The target is a MoaD/ThiS family protein from a Candidatus Bathyarchaeota archaeon.

Target sequence: MKIEVKYYAWMREAVGEKEVLEVEEGSTVEKVVKKLIERHASLKEENFIVAVDGRIVNWDTGLKNGDIMALFPPAGGG

Starting nanobody, numbered sequentially along the chain: QVQLVESGGGLVQAGGSLRLSCAASGYTDSIEIVGWFRQAPGKEREGVAAMELEDGEKLYADSVKGRFTISRDKGKNTVYLQMDSLKPEDTATYYCAAHVKSGDGRGRWQWGQGTQVTVSS

The predicted pose of the binder on its target:
Amino acid sequence: MKIEVKYYAWMREAVGEKEVLEVEEGSTVEKVVKKLIERHASLKEENFIVAVDGRIVNWDTGLKNGDIMALFPPAGGG
Amino acid sequence: QVQLVESGGGLVQAGGSLRLSCAASGYTDSIEIVGWFRQAPGKEREGVAAMELEDGEKLYADSVKGRFTISRDKGKNTVYLQMDSLKPEDTATYYCAAHVKSGDGRGRWQWGQGTQVTVSS
Repeated sequence: MKIEVKYYAWMREAVGEKEVLEVEEGSTVEKVVKKLIERHASLKEENFIVAVDGRIVNWDTGLKNGDIMALFPPAGGG
Repeated sequence: QVQLVESGGGLVQAGGSLRLSCAASGYTDSIEIVGWFRQAPGKEREGVAAMELEDGEKLYADSVKGRFTISRDKGKNTVYLQMDSLKPEDTATYYCAAHVKSGDGRGRWQWGQGTQVTVSS
């Protein structure tokens, strides 16, 4: 299945505005994020804020074909 | 540096409404994302709403979608959170936050000190 990933803030500069990713059917947000970190050396294992179709979601959320996943910078404590 | 000051919190009965404000000052041209987070006693801080300033994209937690609205004024120095149909489980300290560009290219979240919202049954 295909997922569109949109990058915000510093990730937009480091990776790009967006990309389409082919993933296994039933993939979770976590699985996709780990794949993105493997693909892009500029990304790190961080607790990104992730939204799917404008909804902030936890990382065990399942994705569907054609979902748009937005990555926002992690909001770990200040 | 950016300074953020929240206001508008208080005590309200369930079903009621509050409007939180966040005044930003300092180097505000570097702000790229604004948001609201909350923390209830004994719980981790959670994201409530966020807005990306360049394209206007808005995000909401599932628990508040349809009840809360993030917005900003035309000056972009004040961010609002309109909270309608409030529930006791919305009781928390609410923090304004801004993700600010930095010279190292990564940016950082800047945080306000928080404003208390208490929803009584």

Nothing here was measured: all structures and effects on binding are a model's predictions.

Problem: The nanobody's Ile33, in CDR1, rests on the target's Phe72 and Pro73, and its Glu54, in CDR2, forms a salt bridge with the target's Arg12. What does Ile33→Leu/Glu54→Asp do?

Solution: It ranks worse than the start, which remains the running best. No reliable pose emerges. Altered branching or a shorter acid could spoil the fit, but this step cannot separate them.

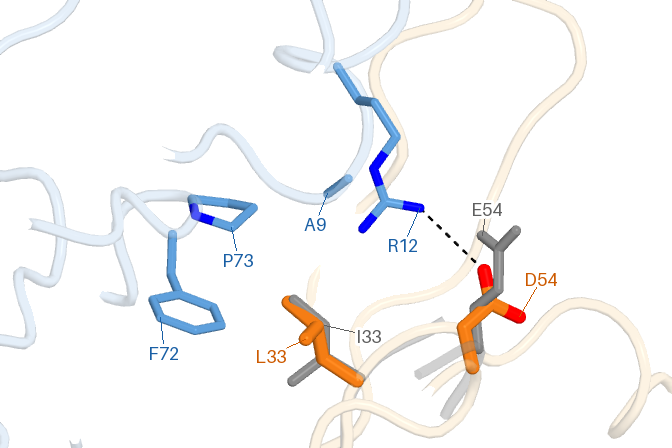
Ile33→Leu/Glu54→Asp near the target's Arg12, Phe72 and Pro73, with old side chains gray, new ones orange and target residues blue. Each close-up shows one of several predicted models, with close polar atoms joined by dashes; the text follows the consensus of the predictions, so the two can differ.

Problem: Glu57, in CDR2, pairs with the target's Lys6 and hydrogen-bonds to Tyr8. In CDR3, Gly105 grazes the target's Trp10, while Arg106 lies against Trp10 and Lys44 and pairs with Glu46. How does Glu57→Lys/Gly105→Arg/Arg106→Asp fare?

Solution: Computed binding goes down, and the pose is uncertain. Both charge reversals would replace attraction with repulsion, a plausible cause.

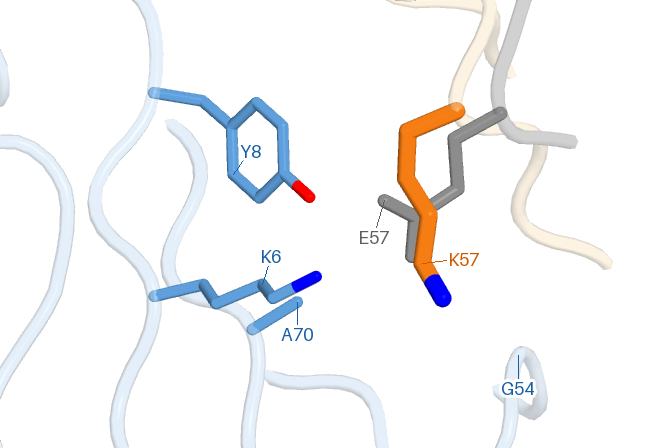
Glu57→Lys near the target's Lys6 and Tyr8.

Problem: Asp55, in CDR2, only brushes the target's Tyr8, and Arg106 still pairs with the target's Glu46. What follows from Asp55→Asn/Arg106→Lys?

Solution: The predicted effect is negative, with no dependable pose. Lysine keeps the charge but lacks arginine's flat, hydrogen-bonding tip, which may matter here.

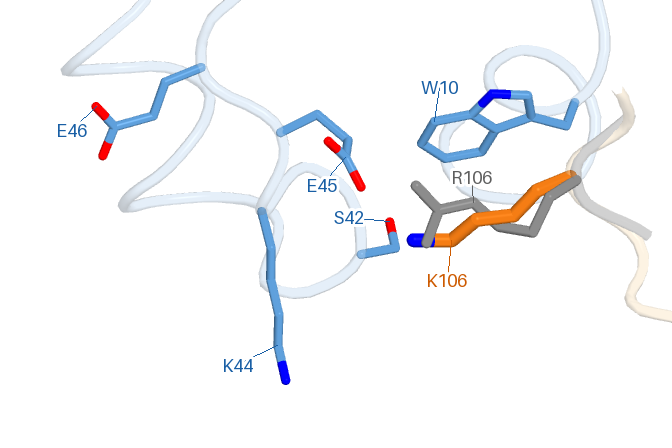
Arg106→Lys near the target's Trp10, Lys44 and Glu46.

Problem: Leu59, in CDR2, covers the target's Ala51, Gly54, Ile56 and Phe72, while Glu57 and Arg106 hold their salt bridges. Where does Glu57→Tyr/Leu59→Ser/Arg106→His rank?

Solution: About level with the start, so it is not kept. Tyr57 lies on the target's Tyr8, Ala70 and Phe72 and hydrogen-bonds to the Gly54 backbone. Ser59 touches only Gly54, and both salt bridges disappear. Gains and losses may cancel.

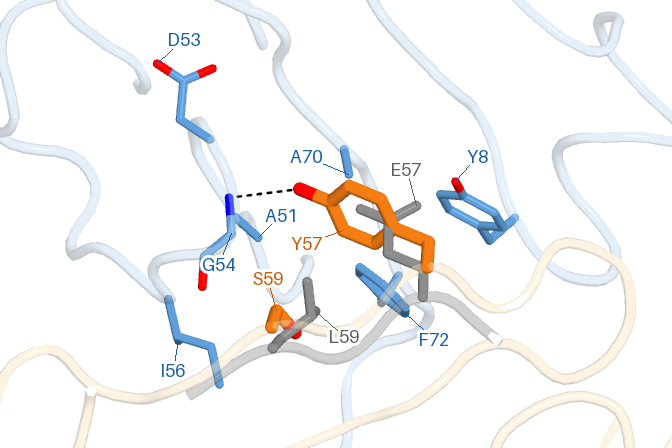
Glu57→Tyr/Leu59→Ser near the target's Tyr8, Gly54, Ile56 and Phe72.

Problem: What does Leu59→Thr alone do where leucine meets the target's Ala51, Ile56 and Phe72?

Solution: It ranks worse and yields no trustworthy pose. A shorter, more polar side chain probably covers this hydrophobic patch poorly.

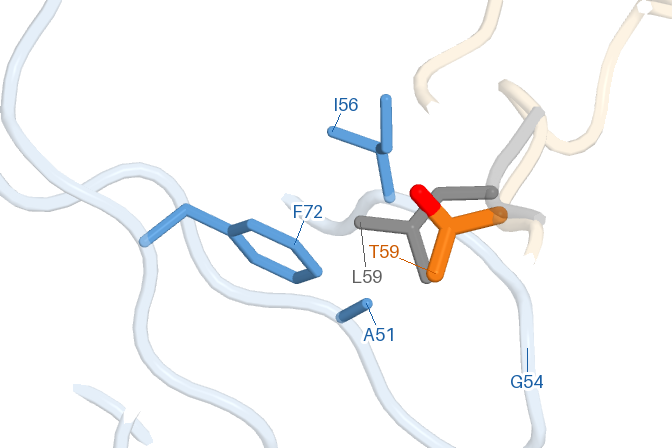
Leu59→Thr near the target's Ala51, Ile56 and Phe72.

Problem: With Leu59 on that patch and Arg106 beside the target's Trp10 and Glu46, how does Leu59→Met/Arg106→Lys compare?

Solution: Computed binding goes down, without a settled pose. Both mutations preserve general chemistry, so shape may matter, though either could be responsible.

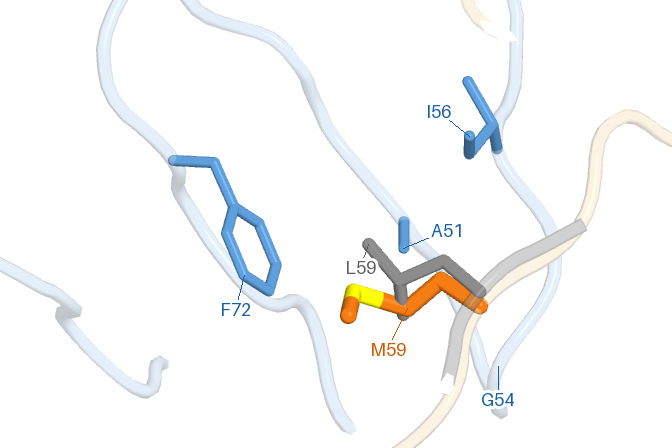
Leu59→Met near the target's Ala51, Ile56 and Phe72.

Problem: Asp55 has only its faint contact with the target's Tyr8. What comes of Asp55→Ser?

Solution: The design ranks better and becomes the running best. Ser55 merely grazes the target's Tyr8 and Arg12, but its neighbours shift. The nanobody's Ala50 and Glu57 reach the target's Phe72, and Glu52 hydrogen-bonds to the Ala9 backbone, although Glu57 loses its bridge to Lys6. The benefit is probably indirect, through resettling of CDR2.

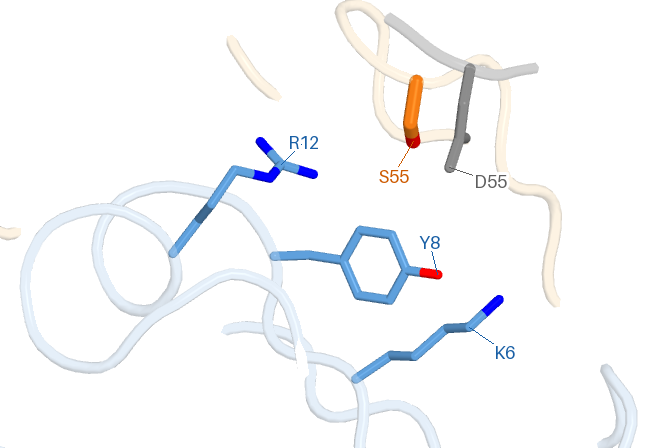
Asp55→Ser near the target's Lys6, Tyr8 and Arg12.

Problem: Glu57 now leans on the target's Tyr8 and Phe72, and His99, in CDR3, on the target's Pro73. What is the effect of Glu57→Tyr/His99→Phe?

Solution: It ranks far better, and both mutations join the running best. Tyr57 adds contact with the target's Ala70 and a hydrogen bond to the Gly54 backbone. Phe99 spans the target's Ala9, Trp10 and Pro73. Aromatic rings likely suit these largely nonpolar surfaces, though their separate shares are unknown.

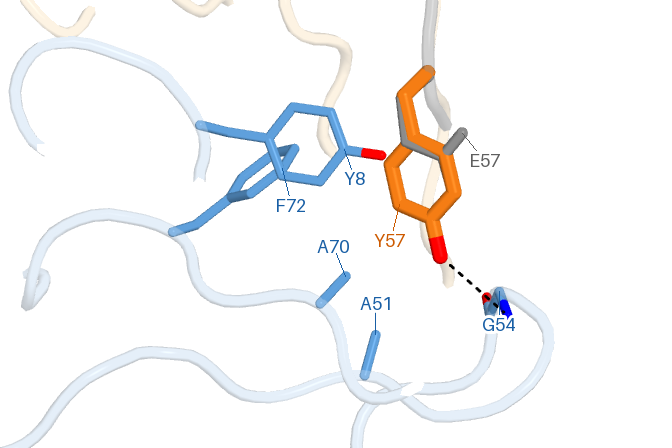
Glu57→Tyr near the target's Tyr8, Gly54, Ala70 and Phe72.

Problem: Glu54 pairs with the target's Arg12. What happens with Glu54→Arg?

Solution: Computed binding is essentially unchanged, and the running best stands. Arg54 lies against the like-charged Arg12 but bridges to the target's Glu13 and Glu17. This mixed patch apparently offers partners for either charge.

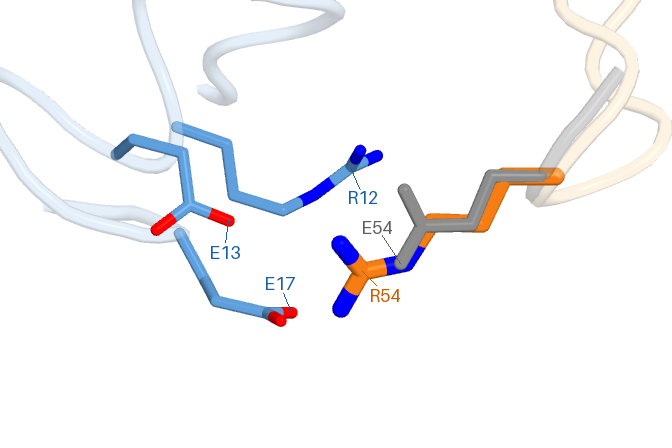
Glu54→Arg near the target's Arg12, Glu13 and Glu17.

Problem: Tyr57 sits on the target's Tyr8, Ala70 and Phe72, and Arg108, in CDR3, skims the target's Gly78. How does Tyr57→Glu/Arg108→Glu fare?

Solution: The predicted effect is strongly negative. Glu57 regains the bridge to the target's Lys6 but gives up Ala70, Phe72 and the Gly54 hydrogen bond, while Glu108 has no lasting contact. Losing the ring is the likelier cause.

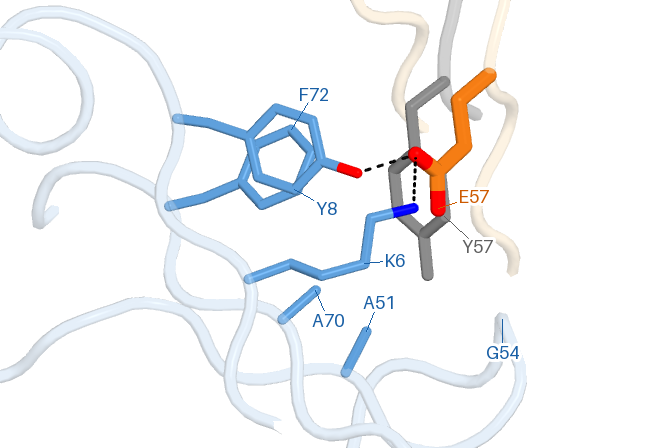
Tyr57→Glu near the target's Lys6, Tyr8, Ala70 and Phe72.

Problem: Tyr57 combines packing with a hydrogen bond to the target's Gly54. What does Tyr57→Leu do?

Solution: It ranks far worse. Leucine still touches the target's Tyr8 and Phe72 but misses Ala70 and cannot make the hydrogen bond. Hydrophobicity alone seems insufficient without tyrosine's reach and hydroxyl.

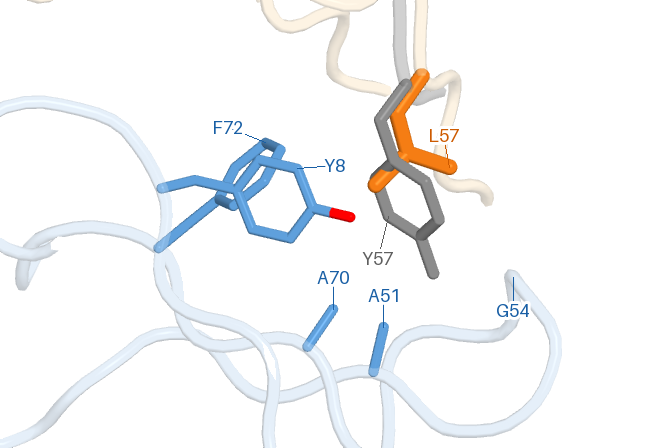
Tyr57→Leu near the target's Tyr8, Gly54, Ala70 and Phe72.

Problem: Phe99 contacts the target's Ala9, Trp10 and Pro73. What follows from Phe99→Lys?

Solution: Computed binding goes down sharply. Lys99 retains only Pro73, and the framework's Phe37 and Trp111 lose contact with the target's Ile49 and Ala75, respectively. A flexible, charged chain is probably a poor substitute for a ring on this nonpolar surface.

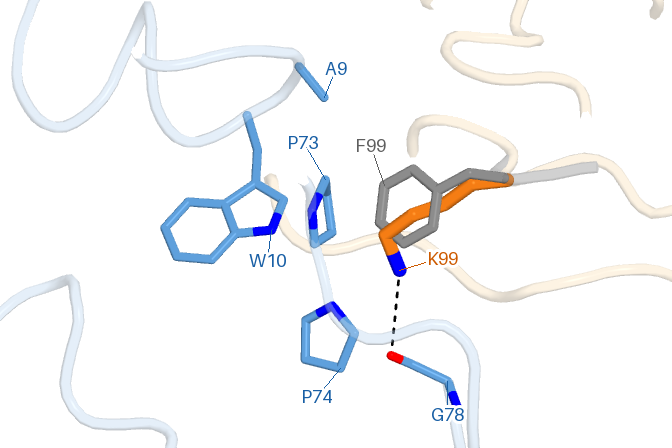
Phe99→Lys near the target's Ala9, Trp10 and Pro73.

Problem: Leu59 covers the patch around the target's Ile56. In CDR3, Lys101 pairs with the target's Glu13, and Gly107 has no stable partner. Where does Leu59→Arg/Lys101→Phe/Gly107→Asn rank?

Solution: Far worse, with no credible pose. Placing a charge on a hydrophobic patch, removing a salt bridge and restricting the loop could each contribute.

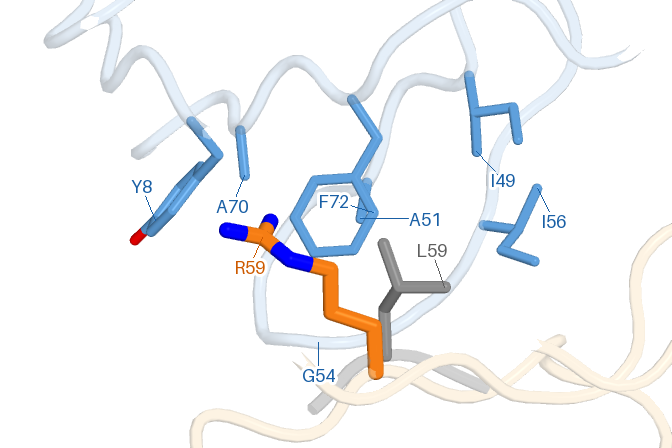
Leu59→Arg, overlaid on the earlier design's pose, near the target's Ala51, Ile56 and Phe72.

Problem: Glu52, in CDR2, touches the target's Tyr8 and Phe72, hydrogen-bonds to Ala9 and pairs with Arg12. Gly107 makes no lasting contact. What does Glu52→Ile/Gly107→Thr bring?

Solution: A large negative predicted effect, and the pose is unresolved. Isoleucine cannot supply the acid's polar interactions, though threonine might also strain CDR3.

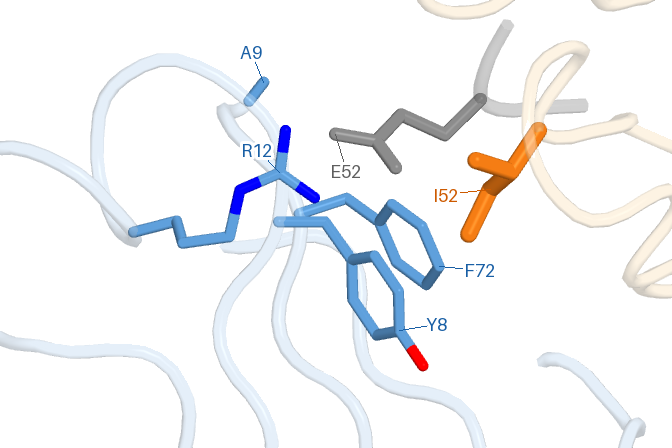
Glu52→Ile near the target's Tyr8, Ala9 and Arg12.

Problem: Ile33 now touches the target's Ala9 as well as Phe72 and Pro73, and Arg108 brushes the target's Gly78. How does Ile33→Val/Arg108→Trp compare?

Solution: It ranks far worse. Val33 and Phe99 both lose the target's Ala9, and Trp108 finds no steady partner. The smaller valine may loosen the packing, but tryptophan could share the responsibility.

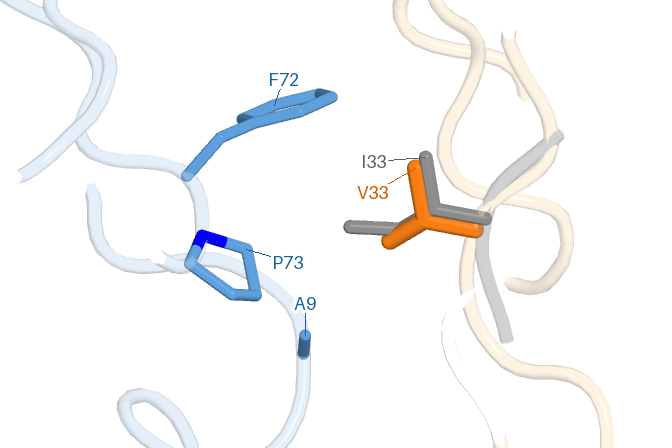
Ile33→Val near the target's Ala9, Phe72 and Pro73.

Problem: Glu52 engages the target's Tyr8, Ala9, Arg12 and Phe72, while Tyr57 lies across Tyr8, Ala70 and Phe72. What comes of Glu52→Asp/Tyr57→Glu?

Solution: Computed binding goes down steeply. Asp52 keeps the target's Tyr8 and Arg12 but loses Ala9 and Phe72. Glu57 again trades the ring's contacts for a bridge to Lys6, which, given the earlier replacements, probably explains much of the drop.

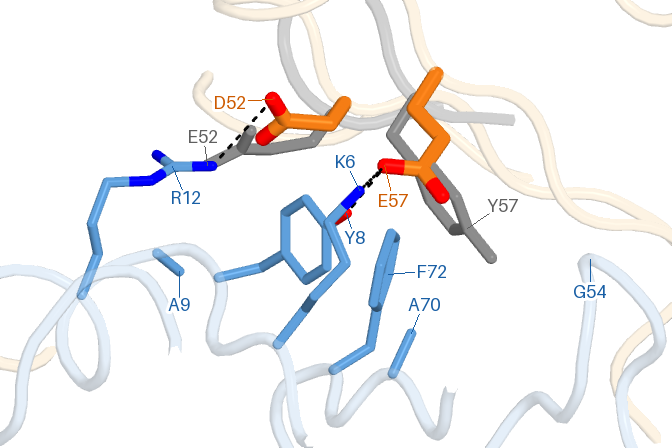
Glu52→Asp/Tyr57→Glu near the target's Lys6, Tyr8, Arg12 and Phe72.

Problem: Glu52 and Glu54 both pair with the target's Arg12, and Ser55 grazes it and Tyr8. What is the effect of Glu52→Asp/Glu54→Arg/Ser55→Asp?

Solution: The predicted effect is positive, making this the running best. Asp52 holds the target's Arg12, while Arg54 lies against it and pairs with Glu17. Asp55, nearly idle at the start, now bridges Lys6 and Arg12 and hydrogen-bonds to Tyr8. The charges seem to work as a set, so no single mutation gets the credit.

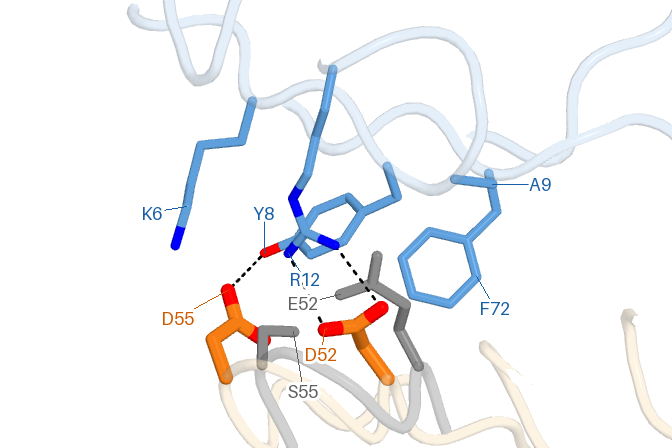
Glu52→Asp/Ser55→Asp near the target's Lys6, Tyr8 and Arg12.

Problem: Ser30 in CDR1 and Gly103 in CDR3 make no steady contact, and Lys58 in CDR2 skims the target's Gly54. What does Ser30→Gly/Lys58→Ile/Gly103→Ala do?

Solution: It ranks about the same and is not carried forward. The new residues are just as detached, which likely explains the indifference.

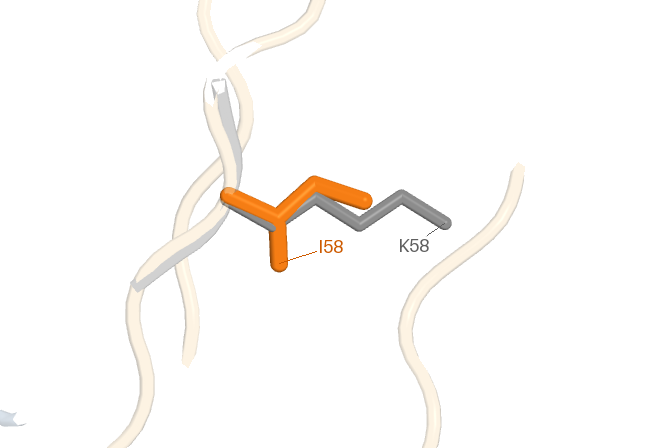
Lys58→Ile, with no target residue close enough to draw.

Problem: Tyr57 rests on the target's Tyr8, Ala70 and Phe72, Phe99 on Ala9, Trp10 and Pro73, and Arg106 pairs with Glu46. How does Tyr57→Arg/Phe99→Leu/Arg106→Pro fare?

Solution: Computed binding goes down a long way, and no convincing pose remains. Removing both rings and a salt bridge plausibly strips away too much support.

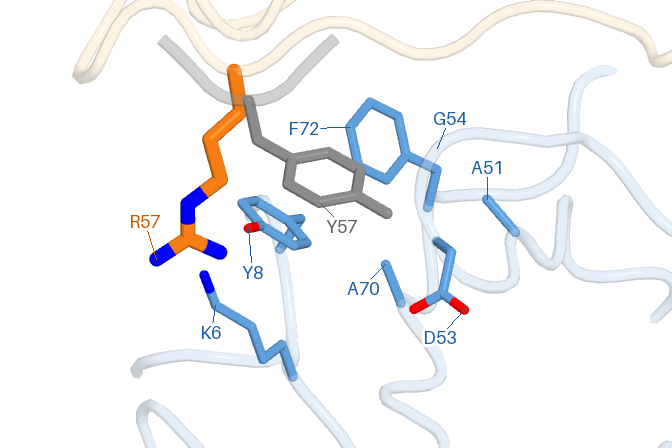
Tyr57→Arg, overlaid on the earlier design's pose, near the target's Lys6, Tyr8 and Phe72.

The best design overall carries Glu52→Asp/Glu54→Arg/Glu57→Tyr/His99→Phe, with Asp55 restored. It ranks far better than the start, and its interface is predicted with confidence.

Final sequence: QVQLVESGGGLVQAGGSLRLSCAASGYTDSIEIVGWFRQAPGKEREGVAAMDLRDGYKLYADSVKGRFTISRDKGKNTVYLQMDSLKPEDTATYYCAAFVKSGDGRGRWQWGQGTQVTVSS

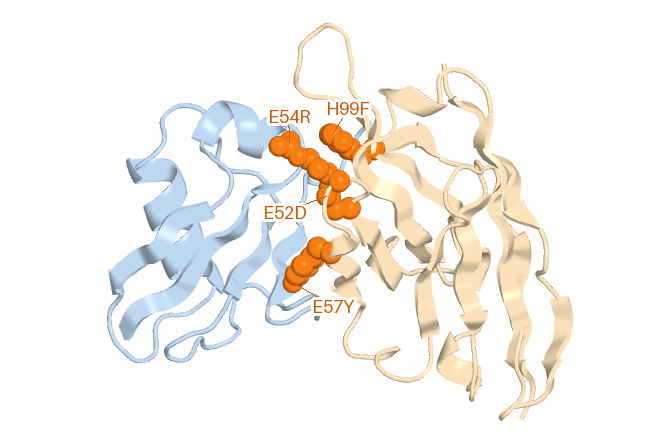
The final complex, with the target pale blue, the nanobody pale orange and side chains differing from the start as orange spheres.

The predictions favor aromatic coverage of this target's nonpolar surface: tyrosine at nanobody position 57, lying on the target's Tyr8, Ala70 and Phe72 and hydrogen-bonding to Gly54, and phenylalanine at 99, against the target's Ala9, Trp10 and Pro73. The nanobody's Ile33 and Leu59 complete the packing around the target's Phe72. Its unmutated Phe37, Trp109 and Trp111 meet the target's Ala75, and its Tyr60 pairs backbone to backbone with the target's Gly54 and Ile56.

Among charges, the predictions favor acids at nanobody positions 52 and 55 facing the target's Arg12 and Lys6, together with Arg54 toward the target's Glu17 and Arg106 toward its Glu46. They argue against replacing either ring with a charged or aliphatic side chain, shrinking the hydrophobic residues at 33 and 59, or removing the acid at 52, though several of these changes were tried only alongside others.